User: The target is an AsnC family transcriptional regulator from Bacilli, possibly just one domain of it.

Target sequence: MDQTDKRIIALLREDSRQSYKHIAQAVHLSQPAVKERILKLIDRNAITKFTIETPVHNDEVIAFIYIKTTNCQELEIYVSQSVETIHCYRMAGTYNYCLEVHATDNLKLLEFQKSLRVFGPSQLHIITEKIR

Starting binder: SLSPEEQKRIEAYLRREIKKLIRKLKKKKRPSRKDKAMVLKLFPEAYIKSLKVAREFLAALEKYFGNNKDLKRIIKFMRKKLQ

Folding the sequences together gives this model.
Amino acid sequence: MDQTDKRIIALLREDSRQSYKHIAQAVHLSQPAVKERILKLIDRNAITKFTIETPVHNDEVIAFIYIKTTNCQELEIYVSQSVETIHCYRMAGTYNYCLEVHATDNLKLLEFQKSLRVFGPSQLHIITEKIR
Amino acid sequence: SLSPEEQKRIEAYLRREIKKLIRKLKKKKRPSRKDKAMVLKLFPEAYIKSLKVAREFLAALEKYFGNNKDLKRIIKFMRKKLQ
């Protein structure tokens, strides 16, 4: 992955709906050259998916749950089907997983955290504001 | 804390879902990752809400899938948590 590819990725991170025309202008390439580079980046998993970002808003509760488990595979399988889990990160440290969790209300969030007790102890941090 | 009526309703729901899952697993030669995920969806809920039903779930998996290579790790996990 060269510097042009890194610049294309950075532009797509800012706005993934940018046209190939705008990206091509920014990186000084033709539109077909940009398209070819993006297709290669997708094909080799340098770009894995396109998604959206939403603000923290009052019709959802957003939290991070830090969990320590010795049952890593079982936790990973559980969260892979979880509608509440938006992202799951494996970490080094006291806790070995961090879950970004969205729920419709605080009760649902606490029920989800309780269900994770089978995998190990956890800490819940409710997000009150997204600054950036 | 749940009322006795709420506890009874939850246990009935969990037993129905476990029974449906066991039926689905019996129809398959090899459980997929999705099938394992269904087991791991029900077990944490049962474990927290009714150890009695969680033990029933483990017993059913051992009865029908005790020698199943694909479920061996999950059964071991469940057994360890219910000791």
């Amino acid at each position: 992955m060269d510097q042009t590819d890194k610049r294309i990725i950075a532009l797509l991170r800012e706005d993934s709906r940018q046209s190939y025309k705008h990206i091509a202008q920014a990186v000084h390439l033709s539109q077909p050259a940009v398209k070819e580079r993006i297709l290669k980046l997708i094909d080799r998993n340098a770009i894995t998916k396109f998604t959206i970002e939403t603000p923290v808003h009052n019709d959802e509760v957003i939290a991070f749950i830090y969990i320590k488990t010795t049952n890593c595979q079982e936790l990973e399988i559980y969260v892979s089907q979880s509608v509440e889990t938006i992202h799951c990160y494996r970490m080094a440290g006291t806790y070995n997983y961090c879950l970004e969790v969205h729920a419709t209300d605080n009760l649902k969030l606490l029920e989800f955290q309780k269900s994770l007790r089978v995998f190990g102890p956890s800490q819940l941090h409710i997000i009150t504001e997204k600054i950036r | 804390s749940l009322s006795p009526e709420e506890q009874k309703r939850i246990e009935a729901y969990l037993r129905r879902e476990i029974k449906k899952l066991i039926r689905k697993l019996k129809k398959k030669k090899r459980p997929s990752r999705k099938d394992k995920a269904m087991v791991l969806k029900l077990f944490p809920e049962a474990y927290i809400k009714s150890l009695k039903v969680a033990r029933e779930f483990l017993a059913a998996l051992e009865k029908y899938f005790g020698n199943n290579k694909d479920l061996k790790r999950i059964i071991k996990f469940m057994r360890k948590k219910l000791q």

Advisor: All structures and effects of sequence changes here are inferred from predictions, not measured.

User: What does M38→F do in the binder's second helix?

Advisor: The predicted effect is neutral, so the starting design remains the template, the best so far. M38 only grazes the target's Q81, and the phenylalanine finds no lasting partner.

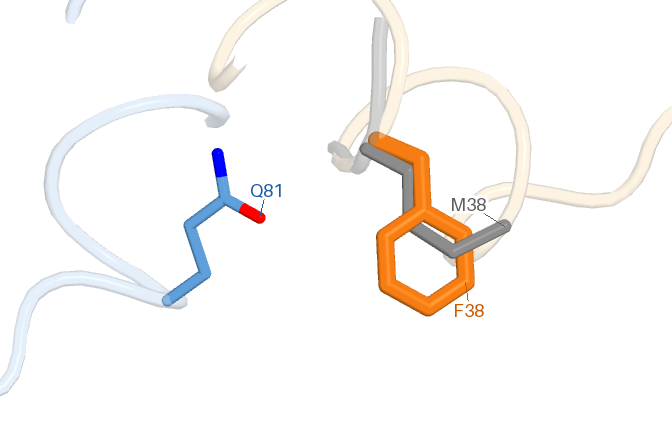
M38→F, with the old side chain in gray, the new one in orange and the target's Q81 in blue. These views use one predicted model apiece and draw its polar contacts as dashes; the discussion ignores those that don't recur across predictions.

User: And A12→K/A59→D, in helices 1 and 3?

Advisor: The pair is predicted to be tolerated, without a gain, and the template stays. Neither position makes steady contact with the target, before or after the charges are added.

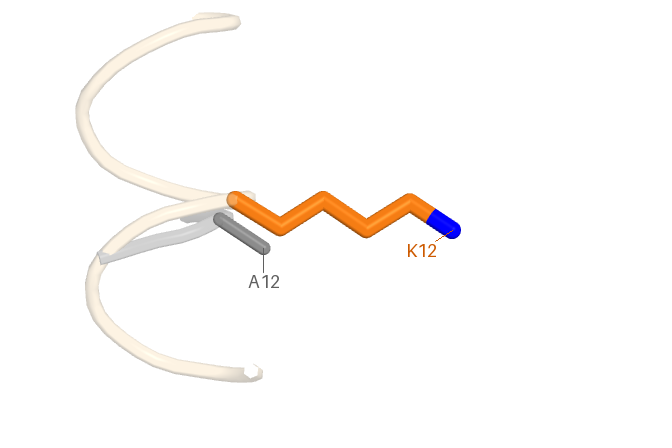
A12→K, with no target residue near enough to draw.

User: What about P44→Y/K81→W, in helices 2 and 4?

Advisor: This variant is predicted to bind worse and is dropped. In the template, P44 nestles against the target's Y78, S115, V118 and F119, while K81 rests on V118 and hydrogen-bonds to its backbone. The variant cannot be placed reliably. Crowding by the large rings is plausible, but neither can be blamed individually.

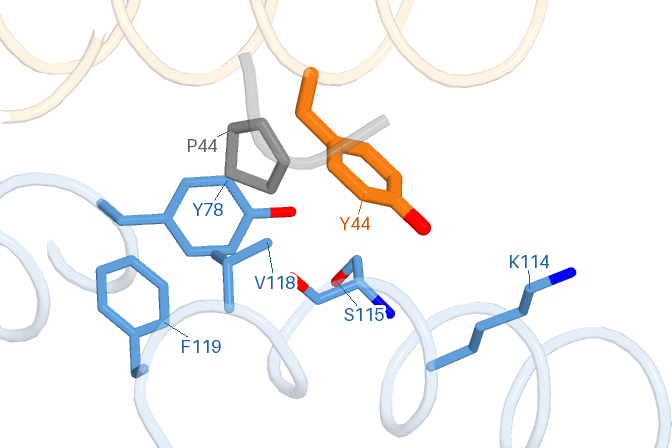
P44→Y with the target's Y78, K114, S115, V118 and F119.

User: How does F77→P fare in helix 4?

Advisor: It is predicted to be severely damaging, so F77 stays. That ring lies against the target's N71, E74, V118 and F119, and with proline the binder's position becomes uncertain. Proline offers far less nonpolar surface and may also distort the helix.

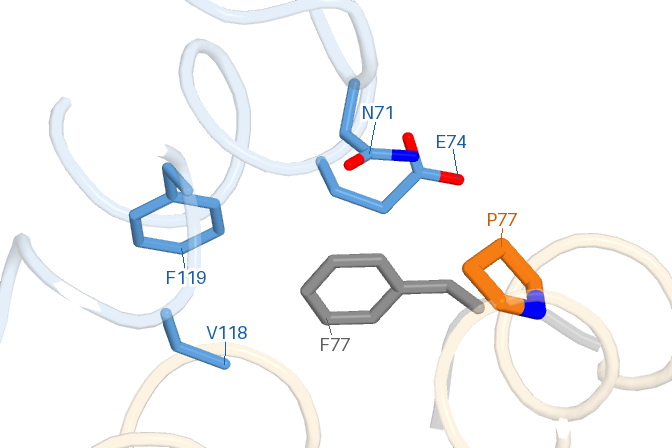
F77→P laid onto the template's pose, with the target's N71, E74, V118 and F119.

User: Next is I48→T, in helix 2.

Advisor: This replacement is predicted to improve binding and enters the template. Isoleucine simply leans on the target's K114, whereas threonine keeps that contact and adds a hydrogen bond to its backbone, which may explain the gain. Elsewhere, the binder's K81 gains a hydrogen bond to the target's N71, and K41 loosens from Q81.

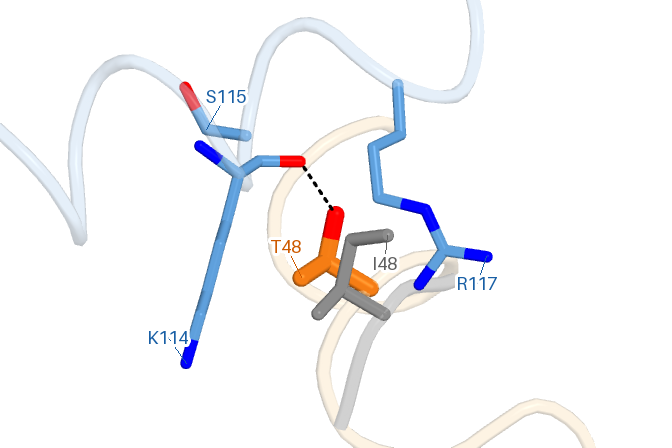
I48→T with the target's K114, S115 and R117.

User: What happens with K41→F, in the same helix?

Advisor: The predicted effect is strongly negative, and the template is unchanged. K41 only brushes the target's Y78 and Q81, yet phenylalanine leaves no dependable model of the complex. Such light contacts do not explain so large a loss.

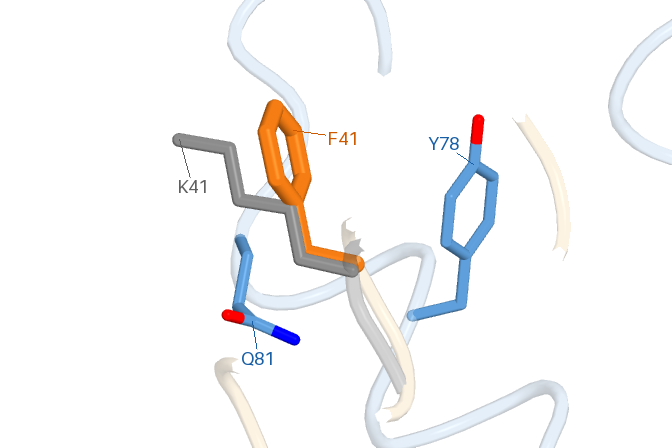
K41→F with the target's Y78 and Q81.

User: And K41→H?

Advisor: It is computed to be unfavorable and is set aside. Histidine only skims the target's Y78, and the binder's A37 loses its backbone hydrogen bond to Q81. That lost bond may be the cost in this setting.

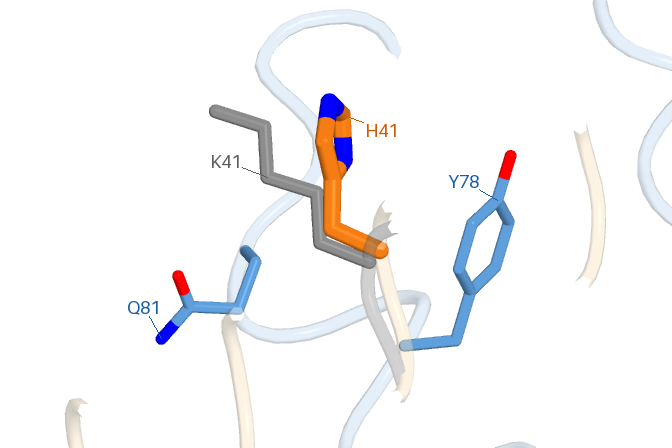
K41→H with the target's Y78 and Q81.

User: What does A37→I do, a helical turn away?

Advisor: It is predicted to impair binding, so alanine stays. A37 sits against the target's Q81 and hydrogen-bonds to it through the backbone. Isoleucine touches both I77 and Q81 but loses the bond, perhaps because its branched side chain hinders close approach.

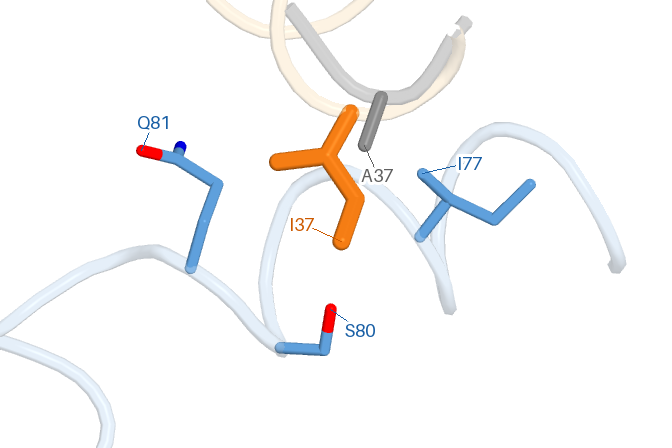
A37→I with the target's I77, S80 and Q81.

User: How about L40→Y, also in helix 2?

Advisor: Predicted binding hardly changes, and the template keeps leucine. Both side chains cover the target's E74 and I77, suggesting room for either large residue. An added contact between the binder's T48 and the target's S115 brings no clear benefit.

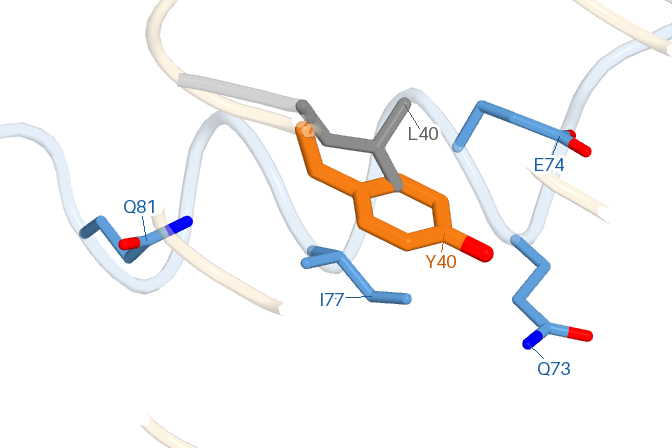
L40→Y with the target's Q73, E74, I77 and Q81.

User: The next step is P44→A.

Advisor: It is predicted to be advantageous and joins T48 in the template. Proline presses on the target's Y78, V118 and F119, while alanine only lightly meets Y78, S115 and V118. However, the binder's R33 and A37 now reach I77, and K34 reaches Q81, although the hydrogen bonds from A37 to Q81 and K81 to N71 disappear. Removing proline may let helix 2 settle along more of the target.

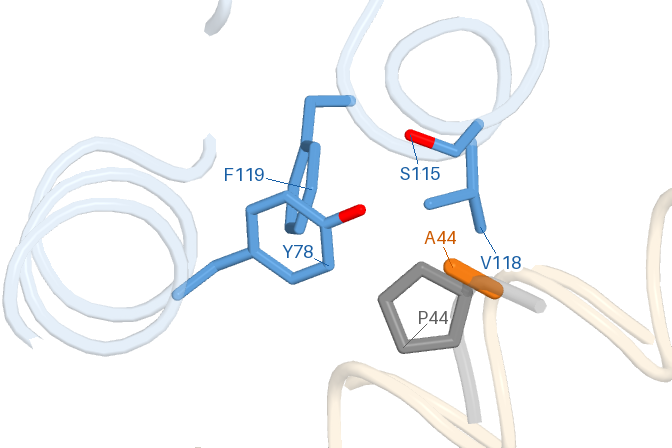
P44→A with the target's Y78, S115, V118 and F119.

User: What about R73→N/K81→L, both in helix 4?

Advisor: Together they are predicted to bind worse and are not kept. R73 lies against the target's Q73, hydrogen-bonds to it and forms a salt bridge with E74, while the shorter asparagine scarcely reaches either. Leucine retains K81's contact with V118 but not the bond to its backbone. Losing these polar links probably outweighs A44's closer contact with V118, though each replacement's share is unknown.

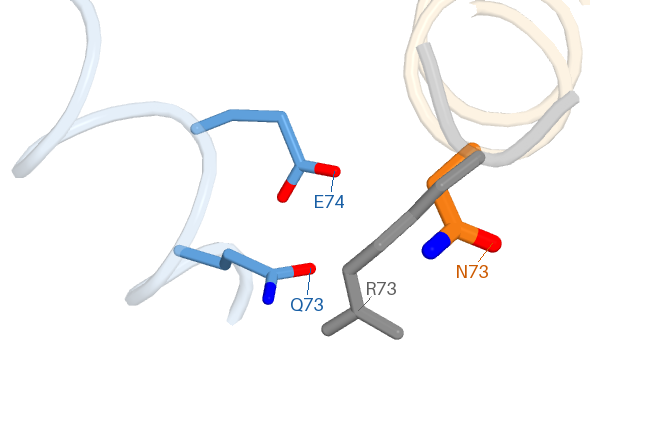
R73→N with the target's Q73 and E74.

User: And Y47→F, in helix 2?

Advisor: The change is computed to be neutral, leaving the template as it is. Either ring rests on the target's V118, so the hydroxyl appears dispensable.

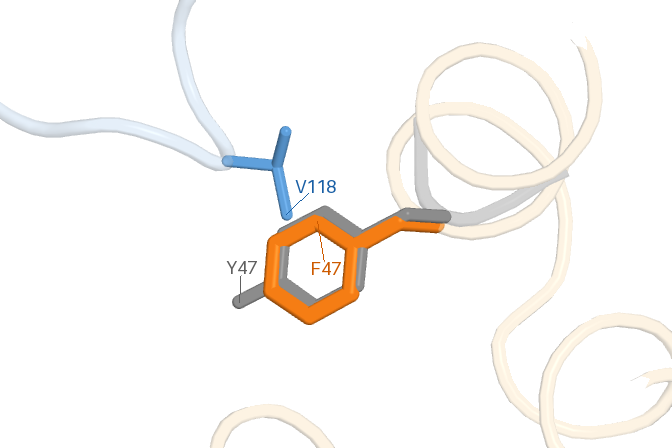
Y47→F with the target's V118.

User: What comes of K24→Y/K41→H?

Advisor: The predicted effect is positive, and both enter the template. Position 24, in helix 1, has no steady target contact with either residue. K41 leans on the target's Y78, whereas histidine contacts both Y78 and S82 and hydrogen-bonds to the backbone of Y78. Since K41→H alone is unfavorable with P44 present, A44 may be what lets it fit, but a contribution from Y24 cannot be excluded.

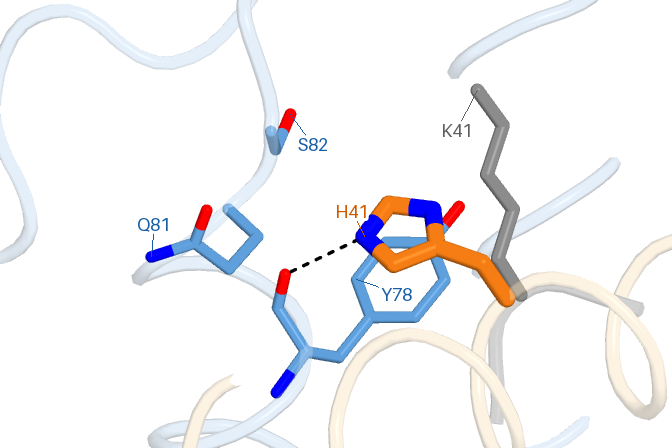
K41→H with the target's Y78, Q81 and S82.

User: How does T48→H compare?

Advisor: It is predicted to be tolerated but no better, so threonine remains. Both rest on the target's K114, and in this template threonine no longer shows its backbone hydrogen bond. The binder's K81 regains its bond to N71, without a clear gain.

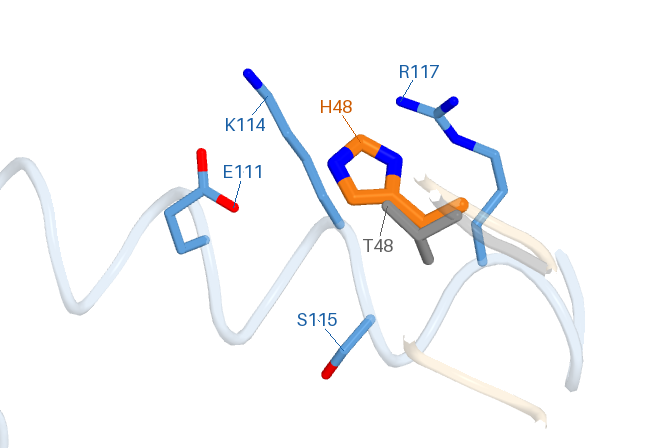
T48→H with the target's E111, K114, S115 and R117.

User: What about A37→S/L40→E?

Advisor: This pair is computed to be highly unfavorable and is discarded. A37 contacts the target's I77 and Q81, and L40 covers E74, I77 and Y78, while the variant has no trustworthy placement. Both replacements put polar groups by nonpolar I77, and glutamate might be repelled by E74, but their effects cannot be separated.

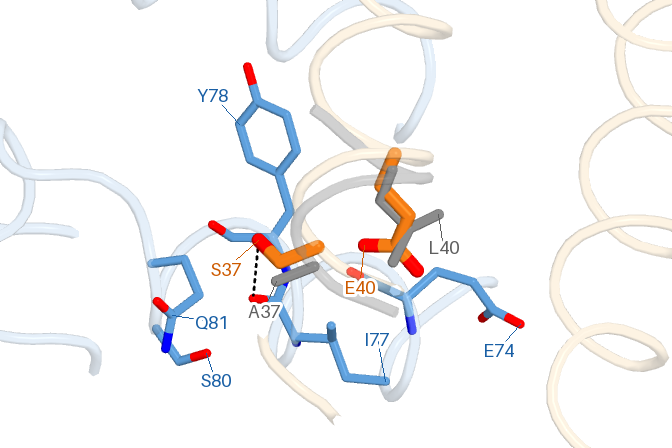
A37→S/L40→E with the target's E74, I77, Y78, S80 and Q81.

User: And F77→D?

Advisor: It is predicted to impair binding greatly, so the template keeps F77. The ring spans the target's N71, E74, V118 and F119, and with aspartate no convincing arrangement emerges. As with proline, losing the large nonpolar surface is the likely cause, perhaps compounded here by a negative charge near E74.

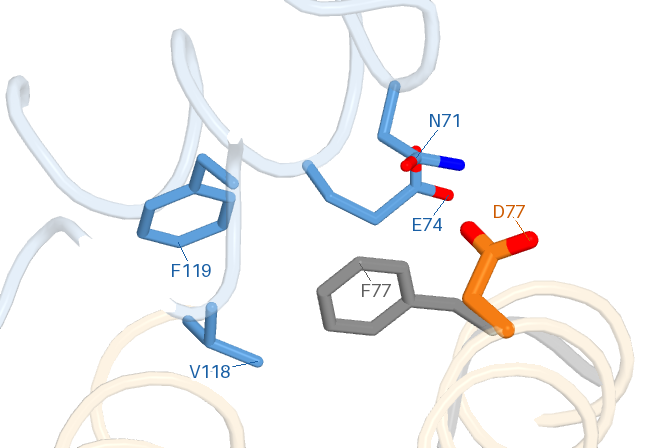
F77→D laid onto the template's pose, with the target's N71, E74, V118 and F119.

User: Which design is best overall, and what does this target want?

Advisor: The best carries K24→Y/K41→H/P44→A/I48→T. It is predicted to bind far better than the start, with a confidently modelled interface.

Final binder: SLSPEEQKRIEAYLRREIKKLIRYLKKKKRPSRKDKAMVLHLFAEAYTKSLKVAREFLAALEKYFGNNKDLKRIIKFMRKKLQ

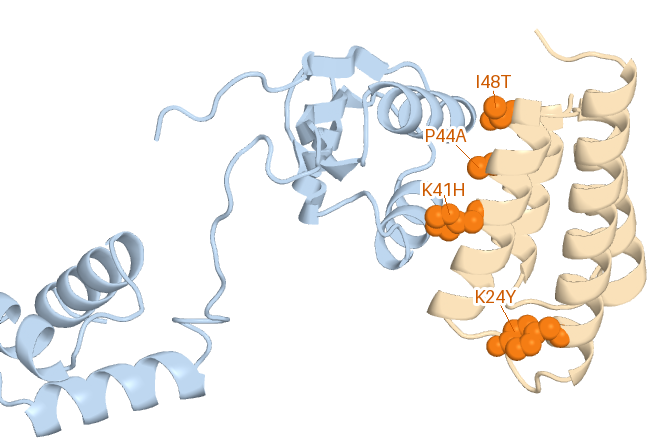
The final complex, with the target in pale blue, the binder in pale orange and side chains that differ from the start as orange spheres.

The predictions favor a binder that lays helices 2 and 4 across the target's helical surface around E74, I77, Y78, V118 and F119. In helix 4, they favor keeping phenylalanine at 77, with long, basic R73 and K81 hydrogen-bonding to the target's Q73 and V118 backbone, although those two are only tested in paired replacements.

In helix 2, they favor alanine at 37 and 44, leucine or tyrosine at 40, and either tyrosine or phenylalanine at 47, which joins F43 on the target's V118. Position 48 suits polar threonine or histidine beside the target's K114. The binder's R33 and K34 extend the interface to I77 and Q81, and histidine at 41 is favored only in the company of A44 and Y24.

The predictions argue against proline or aspartate at 77, phenylalanine at 41 and isoleucine at 37. They also disfavor three combinations: large rings at 44 and 81, shorter uncharged residues at 73 and 81, and serine at 37 with glutamate at 40.